A binder to this site on the DUF3846 domain-containing protein from Muribaculaceae faces a problem of mixed chemistry. The surface combines aliphatic and aromatic side chains on a helix with charged groups and polar loop backbone. Covering the nonpolar parts is generally favorable, but polar groups that lose their water need new partners.

Target sequence: MKLLPDKAYLIKENGEICQIKPGNGTDFVLEEVQWYVAGFIEVVRLNNQQIMIVDEEGKFNKGHNVFATAIADLNNAIRGNDYIAGDAVICPSAMFR

Starting nanobody (VHH) sequence: EVQLVESGGGLVQPGGSLTLSCAASGFIYLAIAFAWYRQAPGKKRELVAYIRRNGITNYMKSVKGRFTISRDNAKNSVYLQMNSLRAEDTAVYYCAAIDFRELPMYWGQGTLVTVSS

The two are predicted to dock like this:
């Protein structure tokens, strides 16, 4: 599966990736992203066009997300032993304010 | 086109050891990460271990100290050394890799590990 930079994706902890869309057709509302990541959110900026949205407390109660960690690492959005836990959303920054 | 092929599964007694291998064919660049997942009958697929391009490894709690993941970048291969095997380690083991260029997720076909007396 090839990830497109203008699309949104749910990257699940178990390795599944699903394309997702905002419910209103343009941008995600807070409750949508909280539902996807199952928690209160933290935004990780990947590059000038894309963000990753994760559970701000995911490291306390969720497992490692290998693919989300690898994406964040590739973009230098995390350092050293840092990692992404739980389900993560990647999307254009314009899709979430 | 990248393909991942797992090997090394089989039947082993409790307390025994196996080495799983995963070879990537058609790989152009160094994989960002390799991972092993497993799925037992009737259970969800779960992450067993992964190794990042910087050599950092992580293991699920129940295998830590018994399993070792390693990679050979020259061969584009990843290995899982499984020691002190238990019945609960019985599962199909899947290799996964993340490509540098296009971030596609690649999965192997799986290799069965059965731990039984």
């Amino acid at each position: 599966m090839k990830l497109l930079p203008d699309k949104a994706y749910l990257i699940k902890e178990n390795g599944e990736i699903c394309q997702i869309k905002p419910g209103n057709g343009t941008d995600f509302v807070l409750e949508e992203v909280q539902w996807y990541v199952a928690g209160f959110i933290e935004v990780v900026r990947l590059n000038n066009q894309q963000i990753m949205i994760v559970d701000e407390e995911g490291k306390f109660n969720k497992g490692h997300n290998v693919f989300a960690t690898a994406i964040a690492d590739l973009n230098n959005a995390i350092r050293g032993n840092d990692y992404i836990a739980g389900d993560a959303v990647i999307c254009p920054s314009a899709m979430f304010r | 086109e990248v393909q991942l092929v797992e090997s090394g599964g089989g039947l082993v007694q409790p307390g025994g050891s196996l080495t799983l291998s995963c070879a990537a064919s058609g790989f152009i660049y160094l994989a960002i990460a390799f991972a092993w997942y497993r799925q037992a009958p009737g259970k969800k697929r779960e992450l067993v271990a992964y190794i990042r391009r910087n050599g950092i490894t992580n293991y699920m709690k129940s295998v830590k100290g018994r399993f070792t993941i390693s990679r050979d970048n020259a061969k584009n291969s990843v290995y899982l050394q499984m020691n002190s095997l238990r019945a609960e380690d019985t599962a199909v083991y899947y290799c996964a890799a993340i490509d540098f260029r296009e971030l596609p997720m690649y999965w192997g076909q799986g290799t069965l590990v059965t731990v039984s007396s």

All structures and binding effects described here are predicted by computation, and none is measured. Residues are numbered sequentially along each chain, not by an antibody scheme. Every replacement is in the binder, and each variant is compared with the parent sequence, the best design up to that point.

## Variant 1

With Arg52Tyr + Ile56Gly, computed binding goes down sharply. In the parent's CDR2, Arg52 forms a salt bridge with target Asp73, rests against Thr69 and hydrogen-bonds to the backbone of Gly80 and Asp82, while binder Ile56 covers target Gly80 and Asn81. The variant cannot be placed reliably. Tyrosine lacks the charge and glycine has no side chain to pack, so either could contribute.

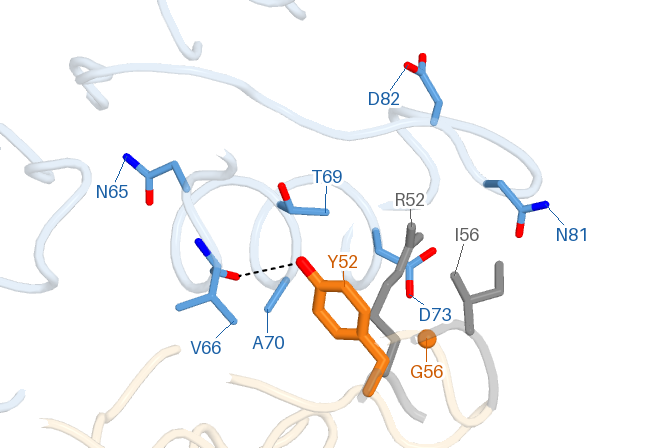
Arg52Tyr + Ile56Gly near target Thr69, Asp73, Asn81 and Asp82, with old side chains gray, new ones orange and target residues blue. Dashes in these pictures mark polar contacts in a single prediction; the discussion ignores those that don't recur across predictions.

## Variant 2

Leu30Ser + Arg52Tyr is a far poorer predicted binder, with no dependable binding geometry. Leu30, in CDR1, has no consistent target contact. Suspicion therefore falls on the tyrosine shared with variant 1, although an effect of serine on loop shape is possible.

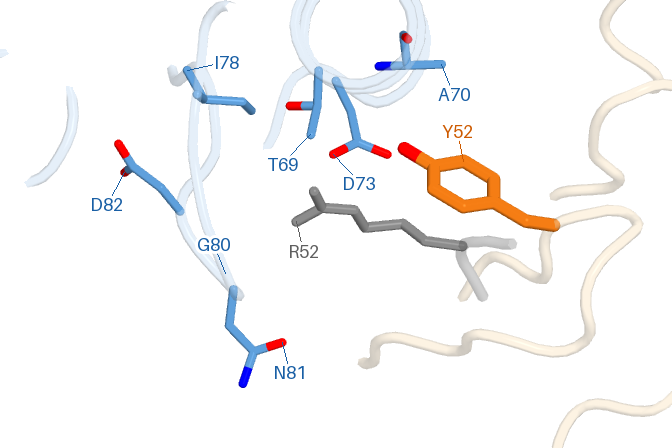
Arg52Tyr beside target Thr69, Asp73, Gly80 and Asp82.

## Variant 3

The modelled interface deteriorates severely with Ala35Tyr. The methyl group of this CDR1 alanine sits against target Val66, and the variant yields no credible complex. A phenol ring probably needs more room than this spot offers.

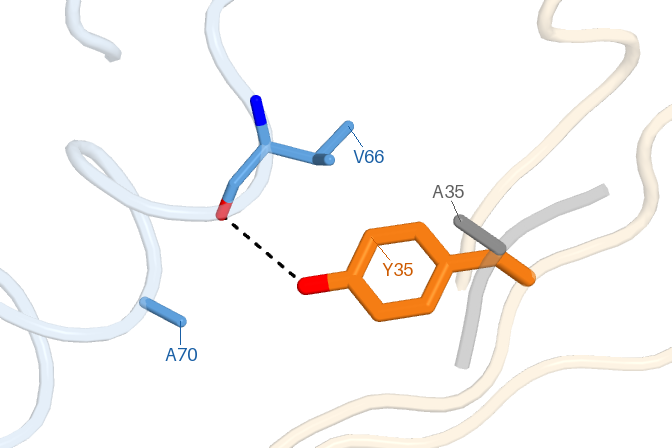
Ala35Tyr with target Val66 and Ala70.

## Variant 4

Tyr50Lys + Arg52Lys is greatly inferior by the score, and its position on the target is uncertain. In the parent, CDR2 Tyr50 hydrogen-bonds to target His64 and lies against both His64 and Val66. Lysine offers no ring at position 50, and at 52 it keeps the charge without arginine's broad array of hydrogen-bond donors. The two effects cannot be separated.

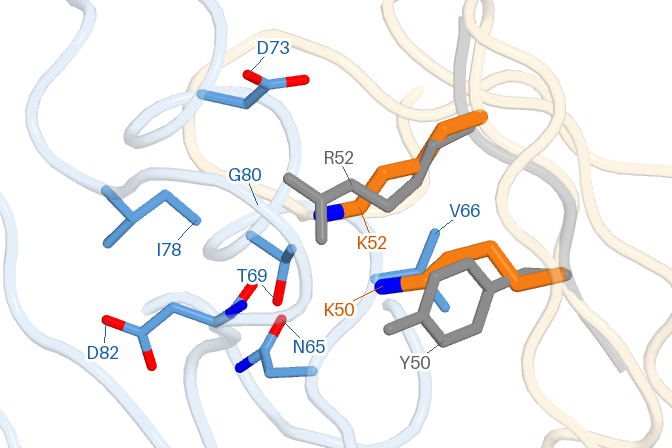
Tyr50Lys + Arg52Lys, superposed on the parent's pose, near target Val66, Thr69, Asp73 and Asp82.

## Variant 5

With Arg52Leu + Leu103Trp, computed binding goes up. Leu52 gives up arginine's polar bonds and rests on target Ala70 and Asp73. In CDR3, Leu103 touches target Ile71 and Leu74, whereas Trp103 contacts target Met1, Lys2, Leu3, Ile17 and Phe67 and forms a main-chain hydrogen bond with Met1.

The binder shifts, so that its Tyr50 reaches target Thr69 and its Asn54 hydrogen-bonds to target Asp73. Meanwhile, Ala35 leaves target Val66, and binder Asn58 loses its hydrogen bond to target His64. Burial of the large indole plausibly outweighs the losses, though neither replacement is tested alone. This variant becomes the parent sequence.

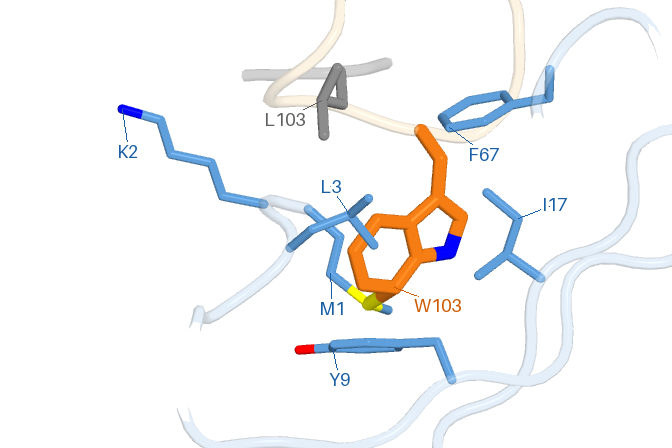
Leu103Trp among target Met1, Lys2, Leu3, Ile17 and Phe67, with the old binder superposed on the new pose.

## Variant 6

Ile32Leu leaves computed binding essentially unchanged. Either isomer at this CDR1 position covers target Ala70 and Leu74, suggesting some freedom in aliphatic shape, although binder Phe100 loses contact with Leu74. The parent sequence keeps Ile32.

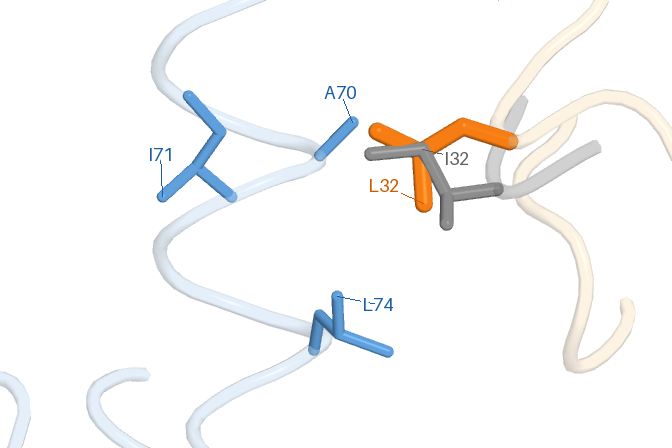
Ile32Leu beside target Ala70, Ile71 and Leu74.

## Variant 7

Ala33Ile + Trp103Val makes a much poorer predicted binder, for which no reliable complex emerges. CDR1 Ala33 only grazes target Ala70, while binder Trp103 spans the target's N-terminus, Ile17 and Phe67. Valine is probably too small to do the same, but added bulk at position 33 may also matter.

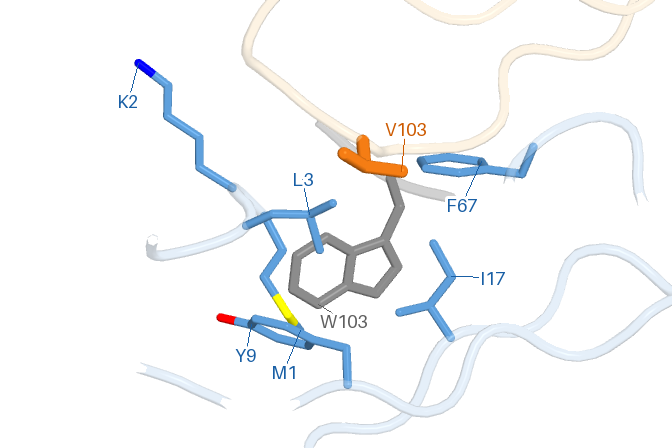
Trp103Val, superposed on the parent's pose, with target Met1, Leu3, Ile17 and Phe67.

## Variant 8

Computed binding goes down steeply with Tyr50Lys + Arg53Tyr. The parent's Tyr50 hydrogen-bonds to target His64 and contacts His64, Val66 and Thr69, and its CDR2 neighbor Arg53 leans on target Leu74. The variant has no trustworthy placement. Both variants containing Lys50 fare badly, which suggests that the ring matters, but each carries a second replacement.

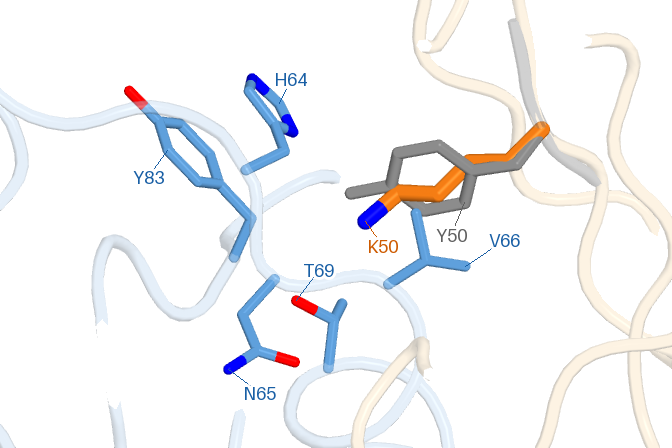
Tyr50Lys, superposed on the parent's pose, near target His64, Val66 and Thr69.

## Variant 9

The modelled interface improves with Met105Ile. Methionine at this CDR3 position scarcely reaches target Phe67, whereas isoleucine packs against target Ile17 and Phe67 and makes a main-chain hydrogen bond with Met1. Its β-branched side chain may favor an extended backbone while filling the nonpolar space.

The binder moves again, returning Ala35 to target Val66 and bringing framework Tyr37 onto target Asn14 and Gly15. Binder Tyr50 loses target Thr69, and binder Leu52 and Asn54 lose target Asp73. Ile105 is carried forward.

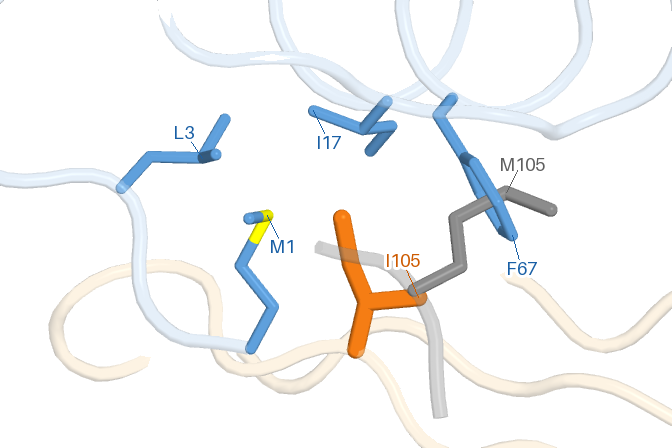
Met105Ile with target Met1, Ile17 and Phe67, the old binder superposed on the new pose.

## Variant 10

Ile105Leu is inferior by the score. Leucine still touches target Phe67 but loses Ile17 and the hydrogen bond to Met1. Elsewhere, binder Leu52 regains target Asp73, and framework Leu47 leaves target His64. Since the two side chains are isomers, the position of the branch appears to matter here.

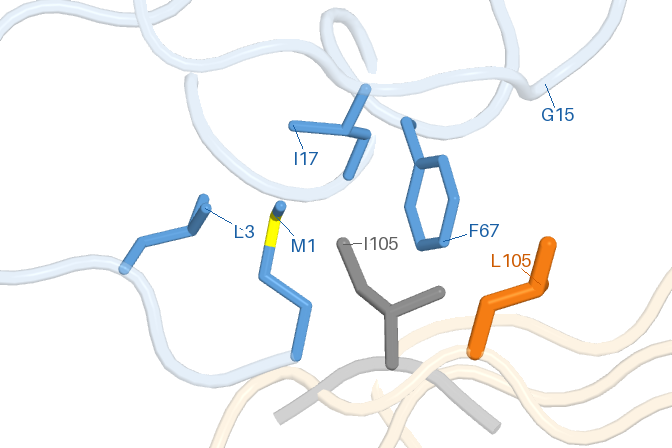
Ile105Leu near target Met1, Ile17 and Phe67.

## Variant 11

With Ala33Ile + Glu102Asp, computed binding goes down by a wide margin. Ile33 packs against target Val66 and Ala70, which alanine only brushes, and Asp102 in CDR3 retains glutamate's packing and salt bridge with target Lys2. Only the contact between binder Ile98 and target Ile71 disappears, so the contacts do not explain so large a drop. Ile33 also occurs in variant 7, making crowding a possible but unproven cause.

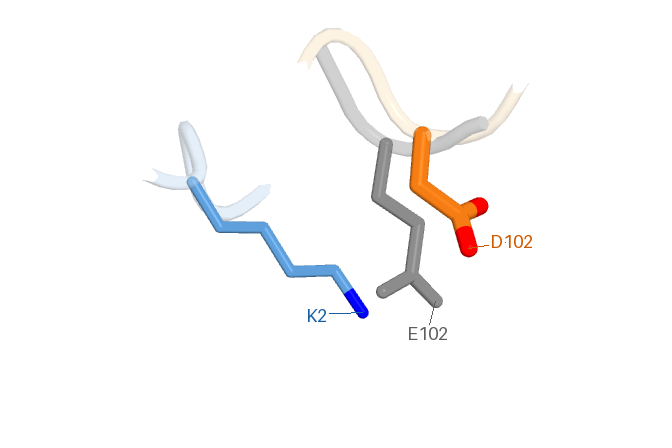
Glu102Asp beside target Lys2.

## Variant 12

Pro104Ala gives a poorer predicted binder. The CDR3 proline lightly touches target Met1 and Lys2, and alanine settles against Lys2. Binder Ile56 gains target Asn81, while binder Ile98 loses target Ile71. These exchanges offer no clear explanation, though proline's rigidity may help to organize the loop.

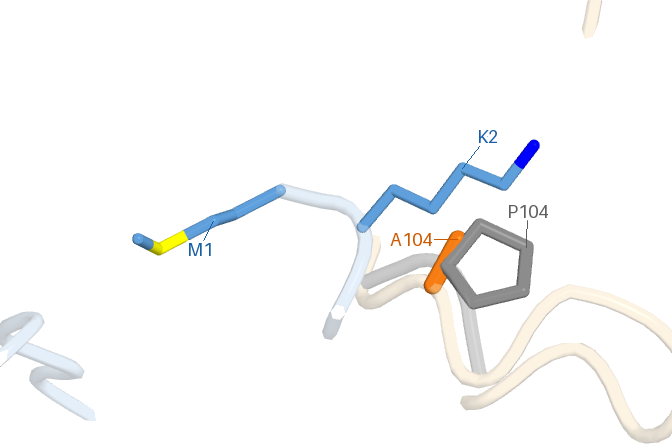
Pro104Ala with target Met1 and Lys2.

## Variant 13

The modelled interface deteriorates with Ile32Tyr + Leu52Tyr. Tyr32 keeps the contacts with target Ala70 and Leu74 and adds a hydrogen bond to Asp73. Tyr52 keeps leucine's contact with target Ala70, adds Val66, and hydrogen-bonds to His64 and the Val66 backbone. Binder Trp103 gains target Asn75, and binder Asn58 loses target His64. The new bonds may not repay the cost of accommodating two rings and desolvating their hydroxyls.

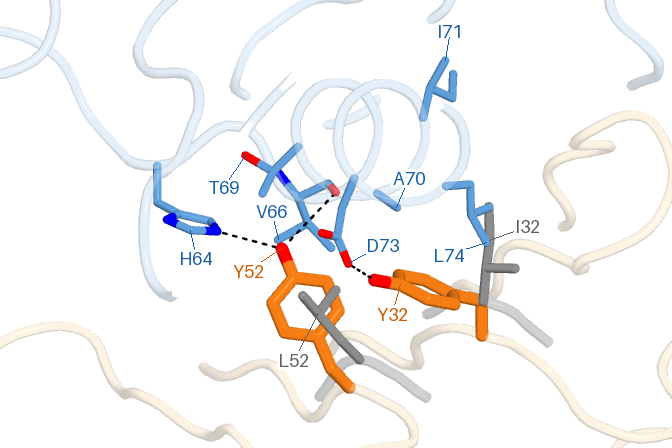
Ile32Tyr + Leu52Tyr with target His64, Val66, Ala70, Asp73 and Leu74.

## Variant 14

Leu52Arg + Pro104Ala is superior by the score. Where leucine touches only target Ala70, the restored arginine meets Thr69, pairs with Asp73 and hydrogen-bonds to the backbone of Gly80 and Asp82. Ala104 again lies against target Lys2, and binder Ile56 reaches target Asn81. Hydrogen bonds form between binder Asn58 and target His64, and between the main chains of binder Trp103 and target Leu3. Binder Ala96 and Trp107 lose target Phe67, and binder Ile98 loses target Ile71.

Because Pro104Ala alone is unfavorable in the same parent, the gain is attributable to arginine, probably through its polar network. Both replacements enter the parent sequence.

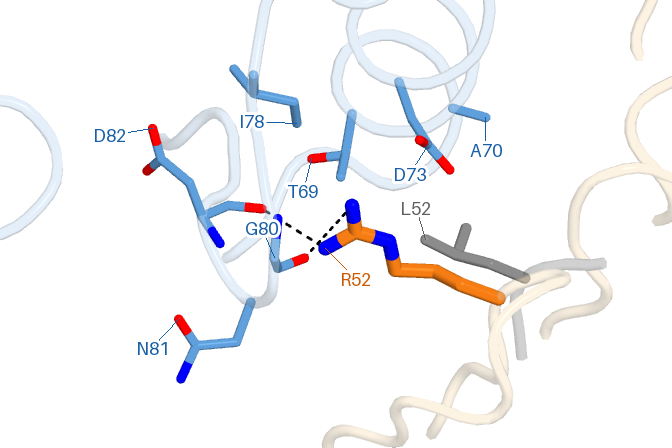
Leu52Arg near target Thr69, Asp73, Gly80 and Asp82.

## Variant 15

Computed binding goes down with Ile56Leu + Glu102Tyr. Leu56 preserves the contact with target Asn81. Tyr102 still touches target Lys2 but cannot form the salt bridge, and binder Ala104 loses that lysine. The missing charge pair is a plausible cause, although it is not isolated.

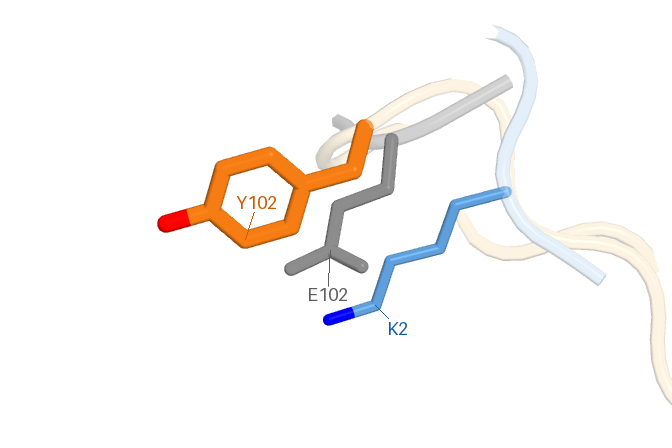
Glu102Tyr beside target Lys2.

## Variant 16

Arg53Ser + Ile105Ala is a poorer predicted binder. In this parent, Arg53 forms a salt bridge with target Asp73 and hydrogen-bonds to its backbone, whereas serine makes no lasting contact. Ala105 retains target Phe67 and the main-chain bond to Met1 but falls short of Ile17. Either truncation could account for the decline.

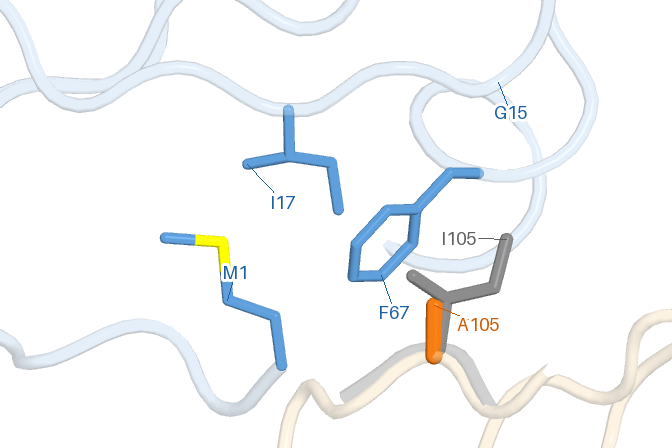
Ile105Ala with target Met1, Ile17 and Phe67.

## Resulting design and preferences of the site

Variant 14 ranks highest overall and is a far better predicted binder than the start, from which it differs by Leu103Trp + Pro104Ala + Met105Ile. Its interface is modelled with confidence.

Final sequence: EVQLVESGGGLVQPGGSLTLSCAASGFIYLAIAFAWYRQAPGKKRELVAYIRRNGITNYMKSVKGRFTISRDNAKNSVYLQMNSLRAEDTAVYYCAAIDFREWAIYWGQGTLVTVSS

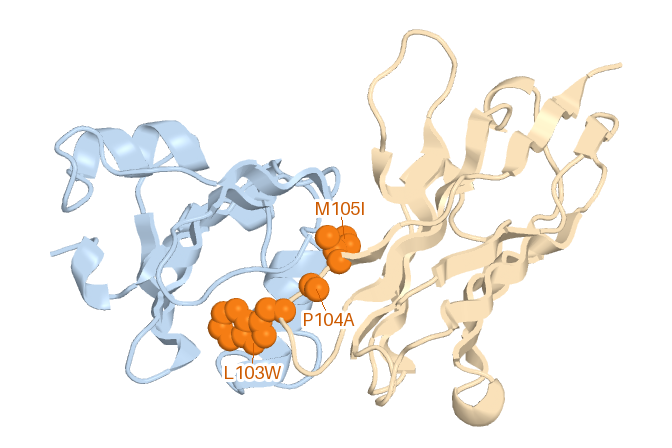
The whole final complex, with the target pale blue, the binder pale orange and side chains that differ from the start as orange spheres.

The predictions favor a CDR3 that combines nonpolar packing with main-chain hydrogen bonds to the target's N-terminus. A large aromatic residue suits position 103, where tryptophan in the final model contacts target Leu3, Leu46, Gln50, Ile71, Leu74 and Asn75. Position 105 prefers isoleucine to methionine or leucine against target Ile17 and Phe67, and an acidic residue at 102 complements target Lys2.

In CDR2, they favor arginine at 52 to link target Asp73 with the nearby loop backbone. Less direct evidence supports arginine at 53 and tyrosine at 50, the latter over target His64 and Val66. In CDR1, position 32 accepts isoleucine or leucine, and position 35 appears to need a small side chain.

The predictions disfavor tyrosine at 35 and, in paired replacements, isoleucine at 33, lysine at 50 and tyrosine at 52. Alanine at 104 has no demonstrated benefit despite its presence in the final design, and extra contacts or hydrogen bonds do not by themselves ensure better computed binding.